How does a small protein grip a surface where acidic side chains lie among greasy ones, with the odd lysine between them? Charges need partners to repay the loss of water, while hydrocarbon needs a close fit. This is the problem posed by the target, a toxin from Clostridia or possibly one domain of it. All structures and outcomes here are computational predictions, not experimental measurements.

Target sequence: MAWICDEDEVKDFLRRLHSILKSGDEKTTLVIVKENRPGDKTSKFMRQYNITSRIIYEELLKLDITNYSYTDYDDNPRYNGETVWIFGQIFEDIEVYIKLKIRDGRRTVVCLSFHEAEYDLDYPYL

Starting binder, 87 residues: SLRRFKRRLARSYRRFRRALAAMVARGESYAAAERLFERFRERIESLRGAGASSRERRFALFVGRALERRFRRRFGEDSGERRFPPQ

Co-folded model of the target and the binder:
Amino acid sequence: MAWICDEDEVKDFLRRLHSILKSGDEKTTLVIVKENRPGDKTSKFMRQYNITSRIIYEELLKLDITNYSYTDYDDNPRYNGETVWIFGQIFEDIEVYIKLKIRDGRRTVVCLSFHEAEYDLDYPYL
Amino acid sequence: SLRRFKRRLARSYRRFRRALAAMVARGESYAAAERLFERFRERIESLRGAGASSRERRFALFVGRALERRFRRRFGEDSGERRFPPQ
Repeated sequence: MAWICDEDEVKDFLRRLHSILKSGDEKTTLVIVKENRPGDKTSKFMRQYNITSRIIYEELLKLDITNYSYTDYDDNPRYNGETVWIFGQIFEDIEVYIKLKIRDGRRTVVCLSFHEAEYDLDYPYL
Repeated sequence: SLRRFKRRLARSYRRFRRALAAMVARGESYAAAERLFERFRERIESLRGAGASSRERRFALFVGRALERRFRRRFGEDSGERRFPPQ
């Protein structure tokens, strides 16, 4: 189900991503999804490393083509068919799994995951 | 500059990738591939040393991990079956 988009498609996504983030700030352009359960990995990771929404916002602005890993469909039945984009980044000597999508109509970036990678990521455009 | 540093490391990584793929295609031993990996790992680590900015060190660490992962995938238990595990 997951696939690797063409380099141009990834660059287009990154341009849209950065354009949206730069159009405001972390409060107006970034939604961080936190699941209402004790095992929510993003919330746990943010607490462990004192990561704020502002820090995630700044890290997303640093992403480039070398950080891209793969593209997939959202597995949440509520959002079936929506495309999600997986990136990796080093933060505090930890490889971070980052899952993103864009809400064009709302001009927002949705960060579905920001936590330590549990499985190694591959980077096709490194 | 950071951009030049990143291009240099990315080029080194791609060179490793090609060399490793060629070794696999020729049926060369794990030990030969390991020596290739160690040479590239040492090169990346030397660039991460004293004098590198924090952003340069971060990218070098990123590349070093990618190098190790590529080596393990071509010769390790991870080849083929764990391409896109959910996380």

The binder meets the target mainly through its third helix and its tail. Each mutant is compared with the parent sequence, meaning the best design so far. Residues are the binder's unless assigned to the target.

What happens on changing arginine 69 to phenylalanine? The calculation strongly disfavors it. In the third helix, Arg69 forms salt bridges with the target's Glu95 and Asp120 and a hydrogen bond to its Leu121 backbone. Phenylalanine can offer neither, and the mutant cannot be placed reliably.

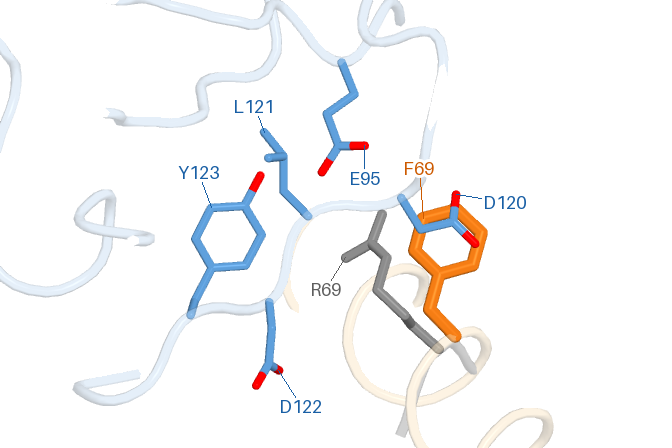
Arginine 69 to phenylalanine, overlaid on the parent's pose near target Glu95, Asp120 and Leu121, with the old side chain gray, the new orange and the target blue. These views use one predicted model apiece and draw its polar contacts as dashes; a bond that most other predictions lack is treated as absent in the text.

What about arginine 72 to valine together with phenylalanine 84 to tyrosine? The modelled interaction gets weaker. Valine gives up the salt bridge to target Asp120, while in the tail Tyr84 keeps the target's Ala2 and Tyr70 but loses its Ile4. Either loss could be responsible.

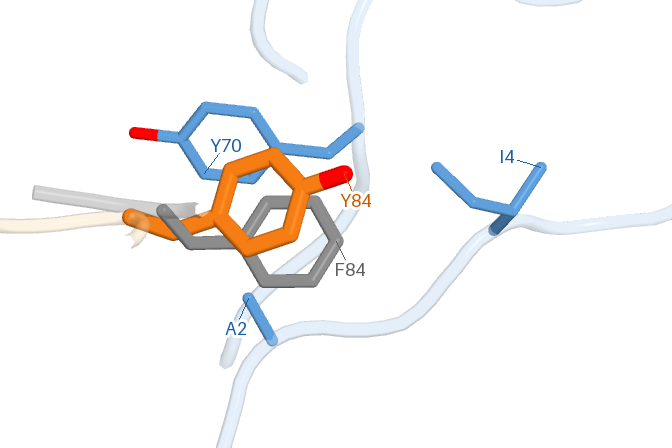
Phenylalanine 84 to tyrosine beside target Ala2, Ile4 and Tyr70.

How does glutamate 68 to arginine fare? It is predicted to be severely deleterious, leaving the binding mode uncertain. Glu68, in the third helix, has no lasting contact with the target, so the contacts do not explain this.

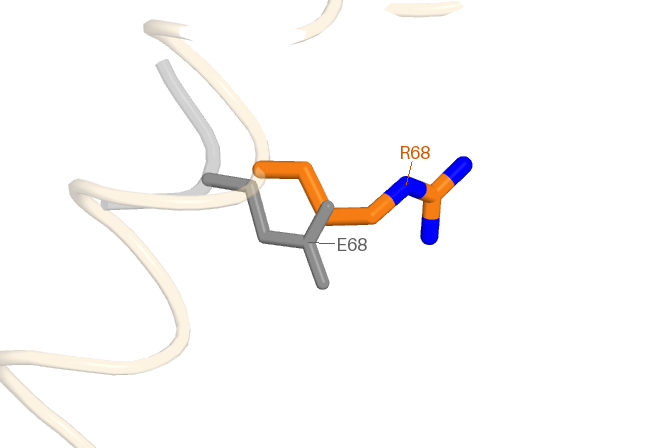
Glutamate 68 to arginine, with no target residue near enough to draw.

And arginine 58 to leucine, arginine 69 to glycine and arginine 70 to glutamine at once? The modelled interaction gets much weaker, with no dependable arrangement. Arg58 had paired with target Glu59 and held target Ile90 by packing and a backbone hydrogen bond. Arg69's salt bridges also go, and glycine may loosen the helix. Arg70 had no stable partner. The blame cannot be divided.

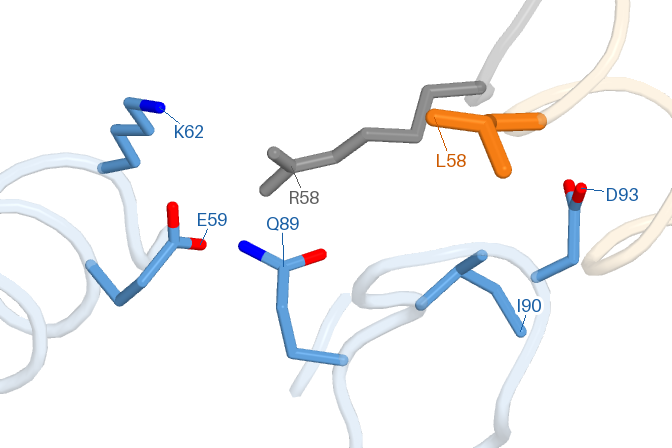
Arginine 58 to leucine near target Glu59, Lys62 and Ile90.

What does lysine 6 to arginine do in the first helix? The calculation disfavors it. Arginine keeps the salt bridge to target Asp64 and adds a hydrogen bond to target Thr66, but Phe59 loses its contact with that threonine. The larger charged group may disturb the neighboring packing.

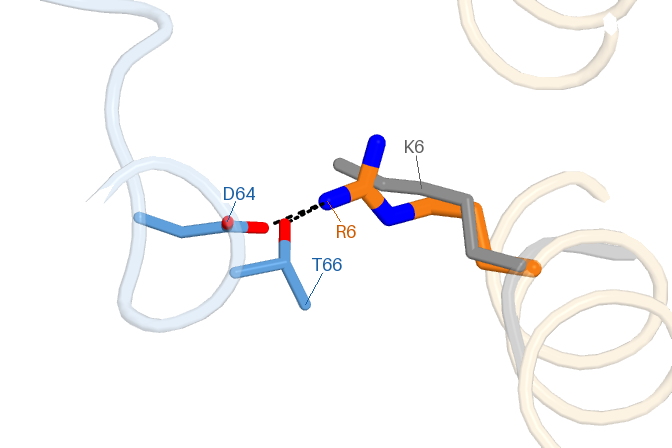
Lysine 6 to arginine with target Asp64 and Thr66.

How does the tail respond to phenylalanine 84 to valine? The effect is predicted to be strongly deleterious, and no clear pose emerges. The ring lies against the target's Ala2, Ile4 and Tyr70, a patch that valine is probably too short to span.

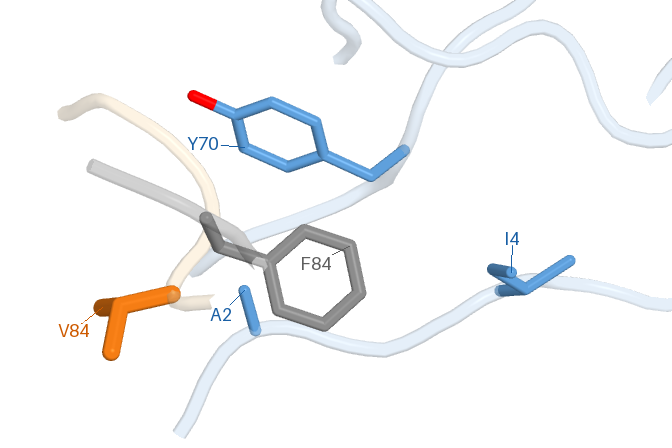
Phenylalanine 84 to valine, overlaid on the parent's pose by target Ala2, Ile4 and Tyr70.

What follows from phenylalanine 62 to leucine with alanine 66 to arginine? The calculation heavily disfavors the pair, and the mutant's placement is uncertain. Phe62 nestles among the target's Thr66, Ile90, Tyr123 and Leu126, and Ala66 just grazes that leucine. A long, charged residue may crowd this greasy spot, though neither substitution is isolated.

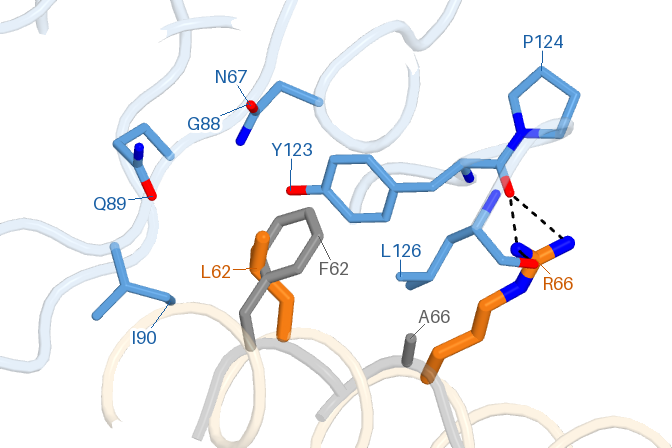
Phenylalanine 62 to leucine and alanine 66 to arginine near target Ile90, Tyr123 and Leu126.

What if phenylalanine 62 to leucine accompanies arginine 69 to phenylalanine? The modelled interaction gets stronger, and this mutant becomes the parent sequence. Leu62 retains target Ile90 and Tyr123, and Phe69 rests against target Asp120 and Asp122. Around them, Val63 reaches target Leu126, Arg57 pairs with target Asp93, and Arg65 trades its earlier contacts for a salt bridge to target Glu95, formerly Arg69's partner. Since Phe69 alone was disfavored, the smaller Leu62 perhaps lets the helix settle differently.

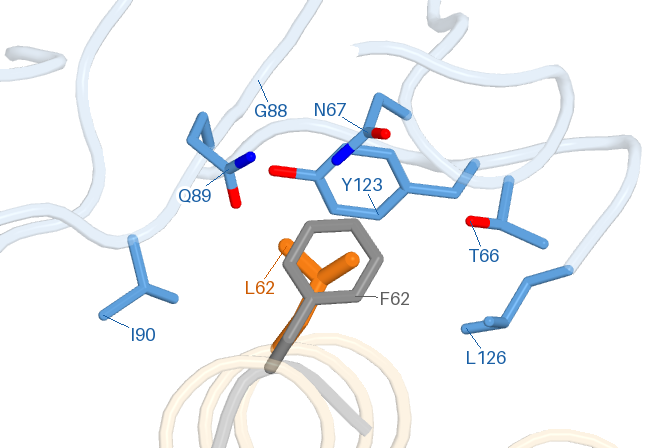
Phenylalanine 62 to leucine among target Thr66, Ile90, Tyr123 and Leu126.

Where does arginine 57 to glutamate lead? The calculation disfavors it by a wide margin. The salt bridge to target Asp93 disappears, plausibly because the two acids repel, and farther along the helix Arg72 lets go of target Asp120.

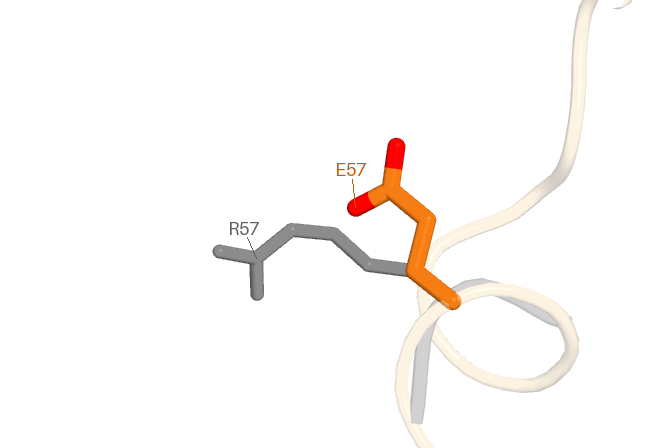
Arginine 57 to glutamate, with the parent overlaid on the new pose and no target residue near enough to draw.

How about arginine 14 to glutamine plus glutamine 87 to methionine? The modelled interaction weakens sharply, and the pose becomes unreliable. Arg14 only brushes target Leu126. The terminal Gln87, however, lies against target Tyr97 and Ala117, bonds through its backbone to target Lys41 and His115, and hydrogen-bonds to the backbone of target Glu118 and Tyr119. Losing its amide is the likelier cause, though that is not tested alone.

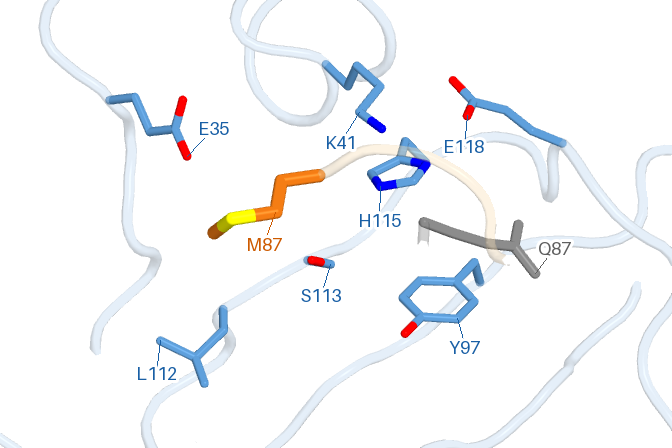
Glutamine 87 to methionine, overlaid on the parent's pose near target Lys41, Tyr97 and His115.

What is the effect of phenylalanine 69 to tyrosine? It is predicted to be neutral, so phenylalanine stays. Both rings lean on target Asp120 and Asp122, and the hydroxyl finds no new partner.

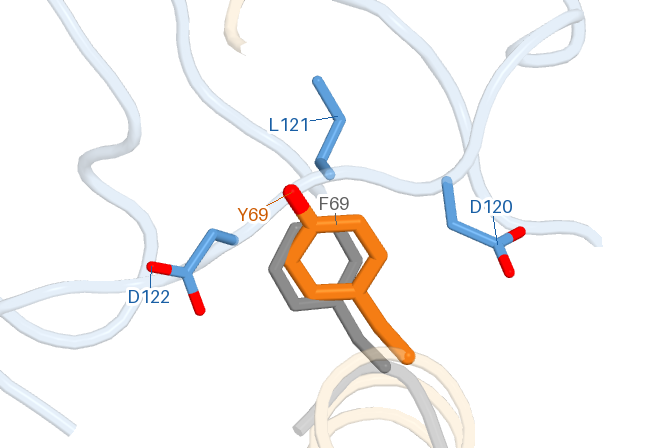
Phenylalanine 69 to tyrosine beside target Asp120, Leu121 and Asp122.

What comes of arginine 58 to asparagine with proline 85 to threonine? The modelled interaction hardly changes, and neither is kept. Asn58 still touches target Ile90 but gives up the hydrogen bond and the bridge to target Glu59, while escaping the like charge of target Lys62. Thr85 keeps target Tyr119 and gains a backbone hydrogen bond to target Tyr70, and Arg83 finds target Asp122. Gains and losses may cancel.

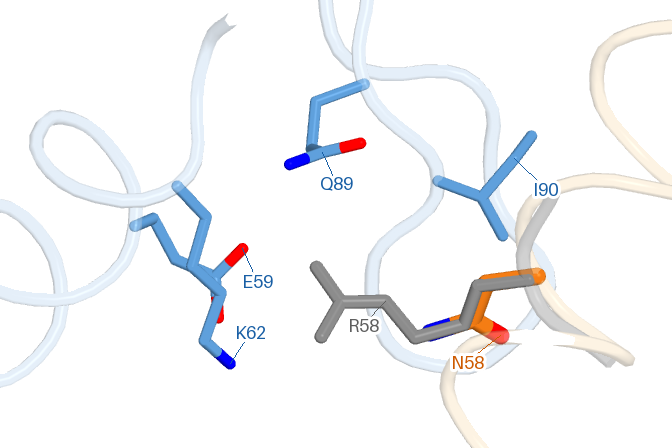
Arginine 58 to asparagine near target Glu59, Lys62 and Ile90.

How is phenylalanine 59 to leucine received? The calculation strongly disfavors it and cannot settle on a pose. From the third helix, Phe59 covers target Thr66 and Leu126, and leucine presumably lacks the reach.

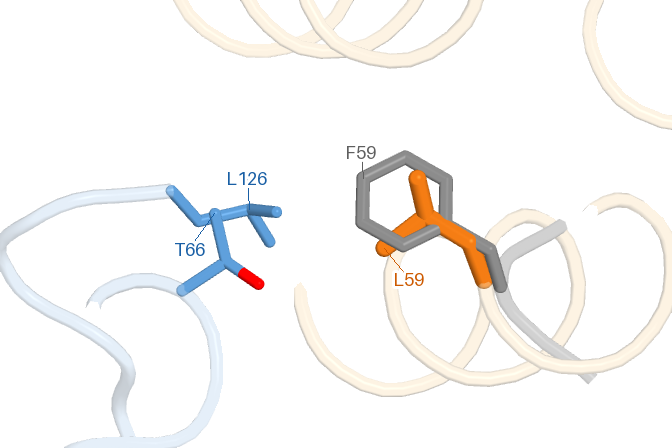
Phenylalanine 59 to leucine with target Thr66 and Leu126.

And tyrosine 13 to histidine, in the first helix? A large deleterious effect is predicted, again without a trustworthy pose. Tyr13 presses against target Leu126, and a smaller, more polar ring likely makes a poorer cover for it.

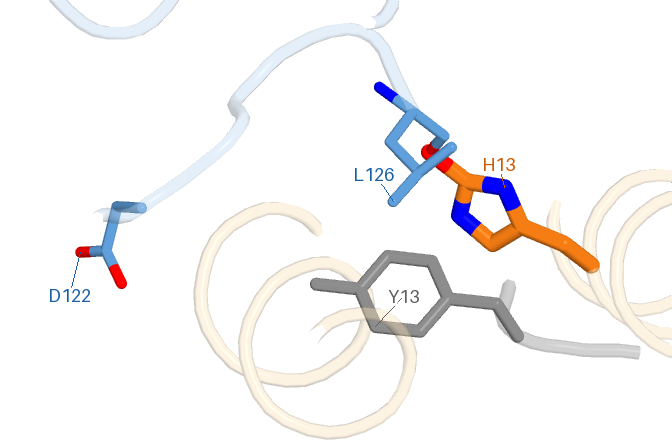
Tyrosine 13 to histidine near target Asp122 and Leu126.

What about arginine 17 to isoleucine alongside glutamine 87 to tryptophan? The modelled interaction gets far weaker, with the binder's position left in doubt. Arg17 merely skims target Pro124, so suspicion falls on the bulky tryptophan in glutamine's polar niche, although the two are not separated.

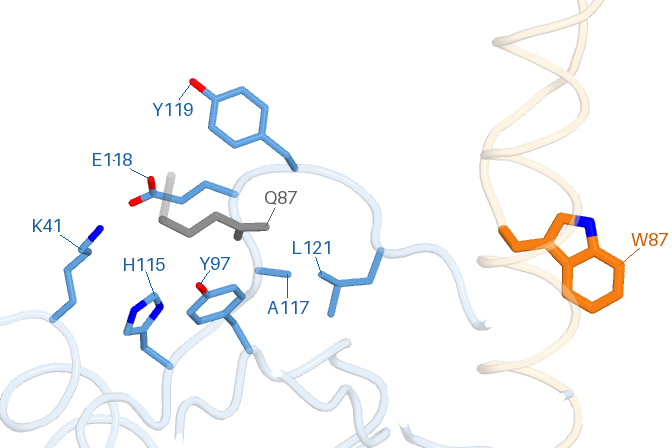
Glutamine 87 to tryptophan, overlaid on the parent's pose near target Lys41, Tyr97, His115 and Tyr119.

What results from arginine 55 to aspartate? It is predicted to be beneficial and enters the parent sequence. Arg55, in the third helix, makes only glancing contact with target Lys62, a like charge. Aspartate forms a salt bridge with that lysine, which probably accounts for the gain.

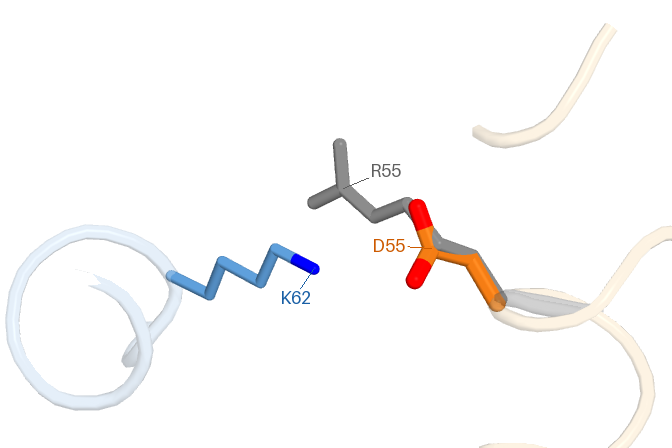
Arginine 55 to aspartate beside target Lys62.

How do leucine 47 to alanine, glutamate 68 to arginine and proline 86 to arginine fare together? The calculation favors them, and all three are carried forward. Arg68 pairs with target Asp120, and Arg86 reaches target Asp72 where proline only grazed target Tyr119. Phe69 also gains target Leu121. Position 47, in the second helix, has no lasting contact either way. No single substitution can claim the credit, and Arg68 was disfavored in the starting design, so its value apparently depends on its surroundings.

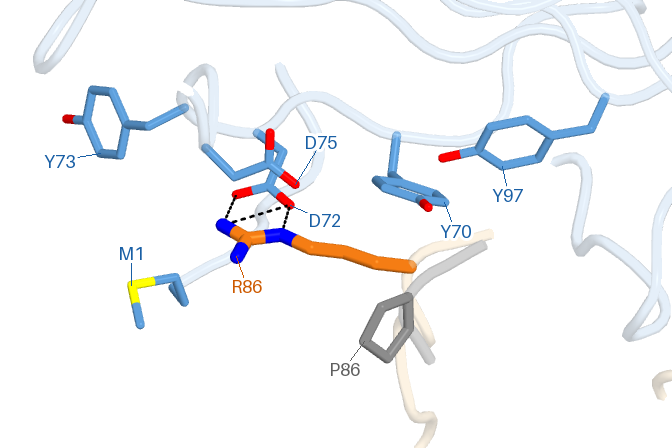
Proline 86 to arginine near target Tyr70, Asp72 and Asp75.

What happens with tyrosine 13 to phenylalanine and phenylalanine 59 to leucine? The modelled interaction gets weaker. Phe13 still covers target Leu126, but Leu59 scarcely reaches it and loses target Thr66. Asp55 also parts from target Lys62, while Arg58 picks up target Gln89. Leu59 is the likelier cause, given its earlier result alone.

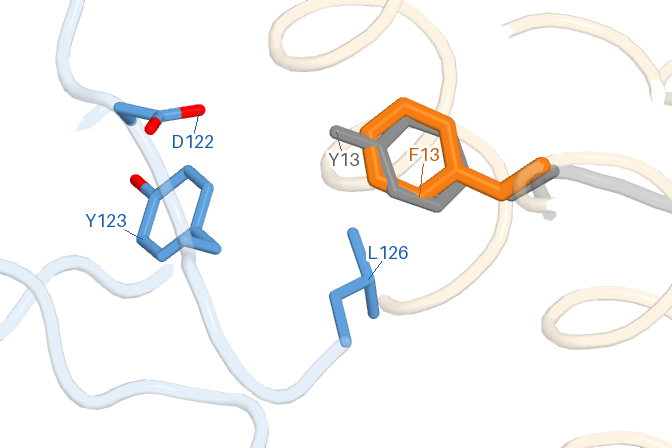
Tyrosine 13 to phenylalanine near target Asp122, Tyr123 and Leu126.

What does phenylalanine 84 to tyrosine do by itself? It is predicted to be neutral, and the parent sequence stands. Tyrosine keeps the target's Ala2, Ile4 and Tyr70. This hints that the earlier paired mutant suffered from losing Arg72, although the background has since changed.

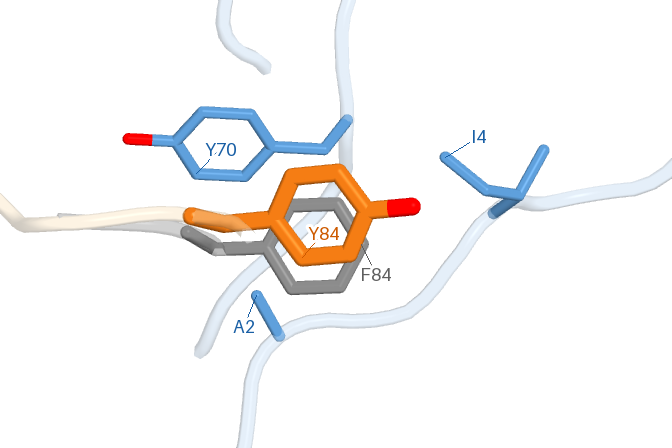
Phenylalanine 84 to tyrosine against target Ala2, Ile4 and Tyr70.

The best design overall therefore carries Ala47, Asp55, Leu62, Arg68, Phe69 and Arg86. Its interface is modelled with confidence, and the calculation strongly favors it over the start.

Final binder: SLRRFKRRLARSYRRFRRALAAMVARGESYAAAERLFERFRERIESARGAGASSDERRFALLVGRALRFRFRRRFGEDSGERRFPRQ

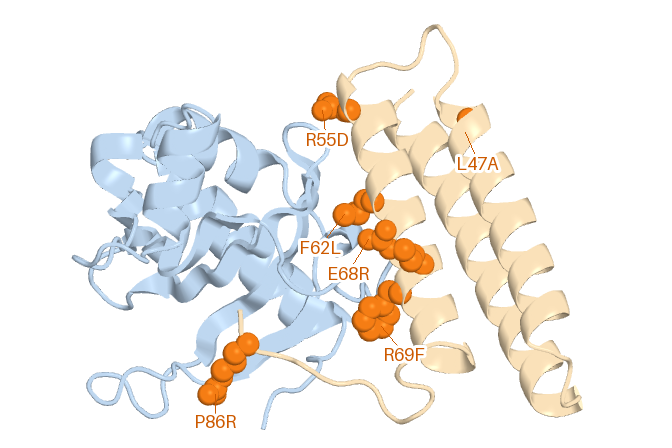
The whole final complex, with the target pale blue, the binder pale orange and the side chains that differ from the start as orange spheres.

So what does this target want? The predictions favor a third helix with a hydrophobic center: Phe59 over target Thr66 and Leu126, supported by Tyr13 from the first helix, and Leu62 against target Ile90 and Tyr123, combined with an aromatic ring at 69. Around it they favor matched charges, with Asp55 for target Lys62, Lys6 for target Asp64, Arg57 for target Asp93, Arg65 for target Glu95, and Arg68 and Arg72 for target Asp120. In the tail, the preferred design has an aromatic ring at 84, Arg86 facing target Asp72, and a terminal glutamine.

The calculations advise against shrinking the rings at 13, 59 or 84, placing an acid at 57 or enlarging Lys6. Less certainly, they discourage arginine at 66 and a hydrophobic residue at 87. Positions 62, 68 and 69 are best judged with their neighbors, since the same substitution can be disfavored in one setting and part of a predicted gain in another.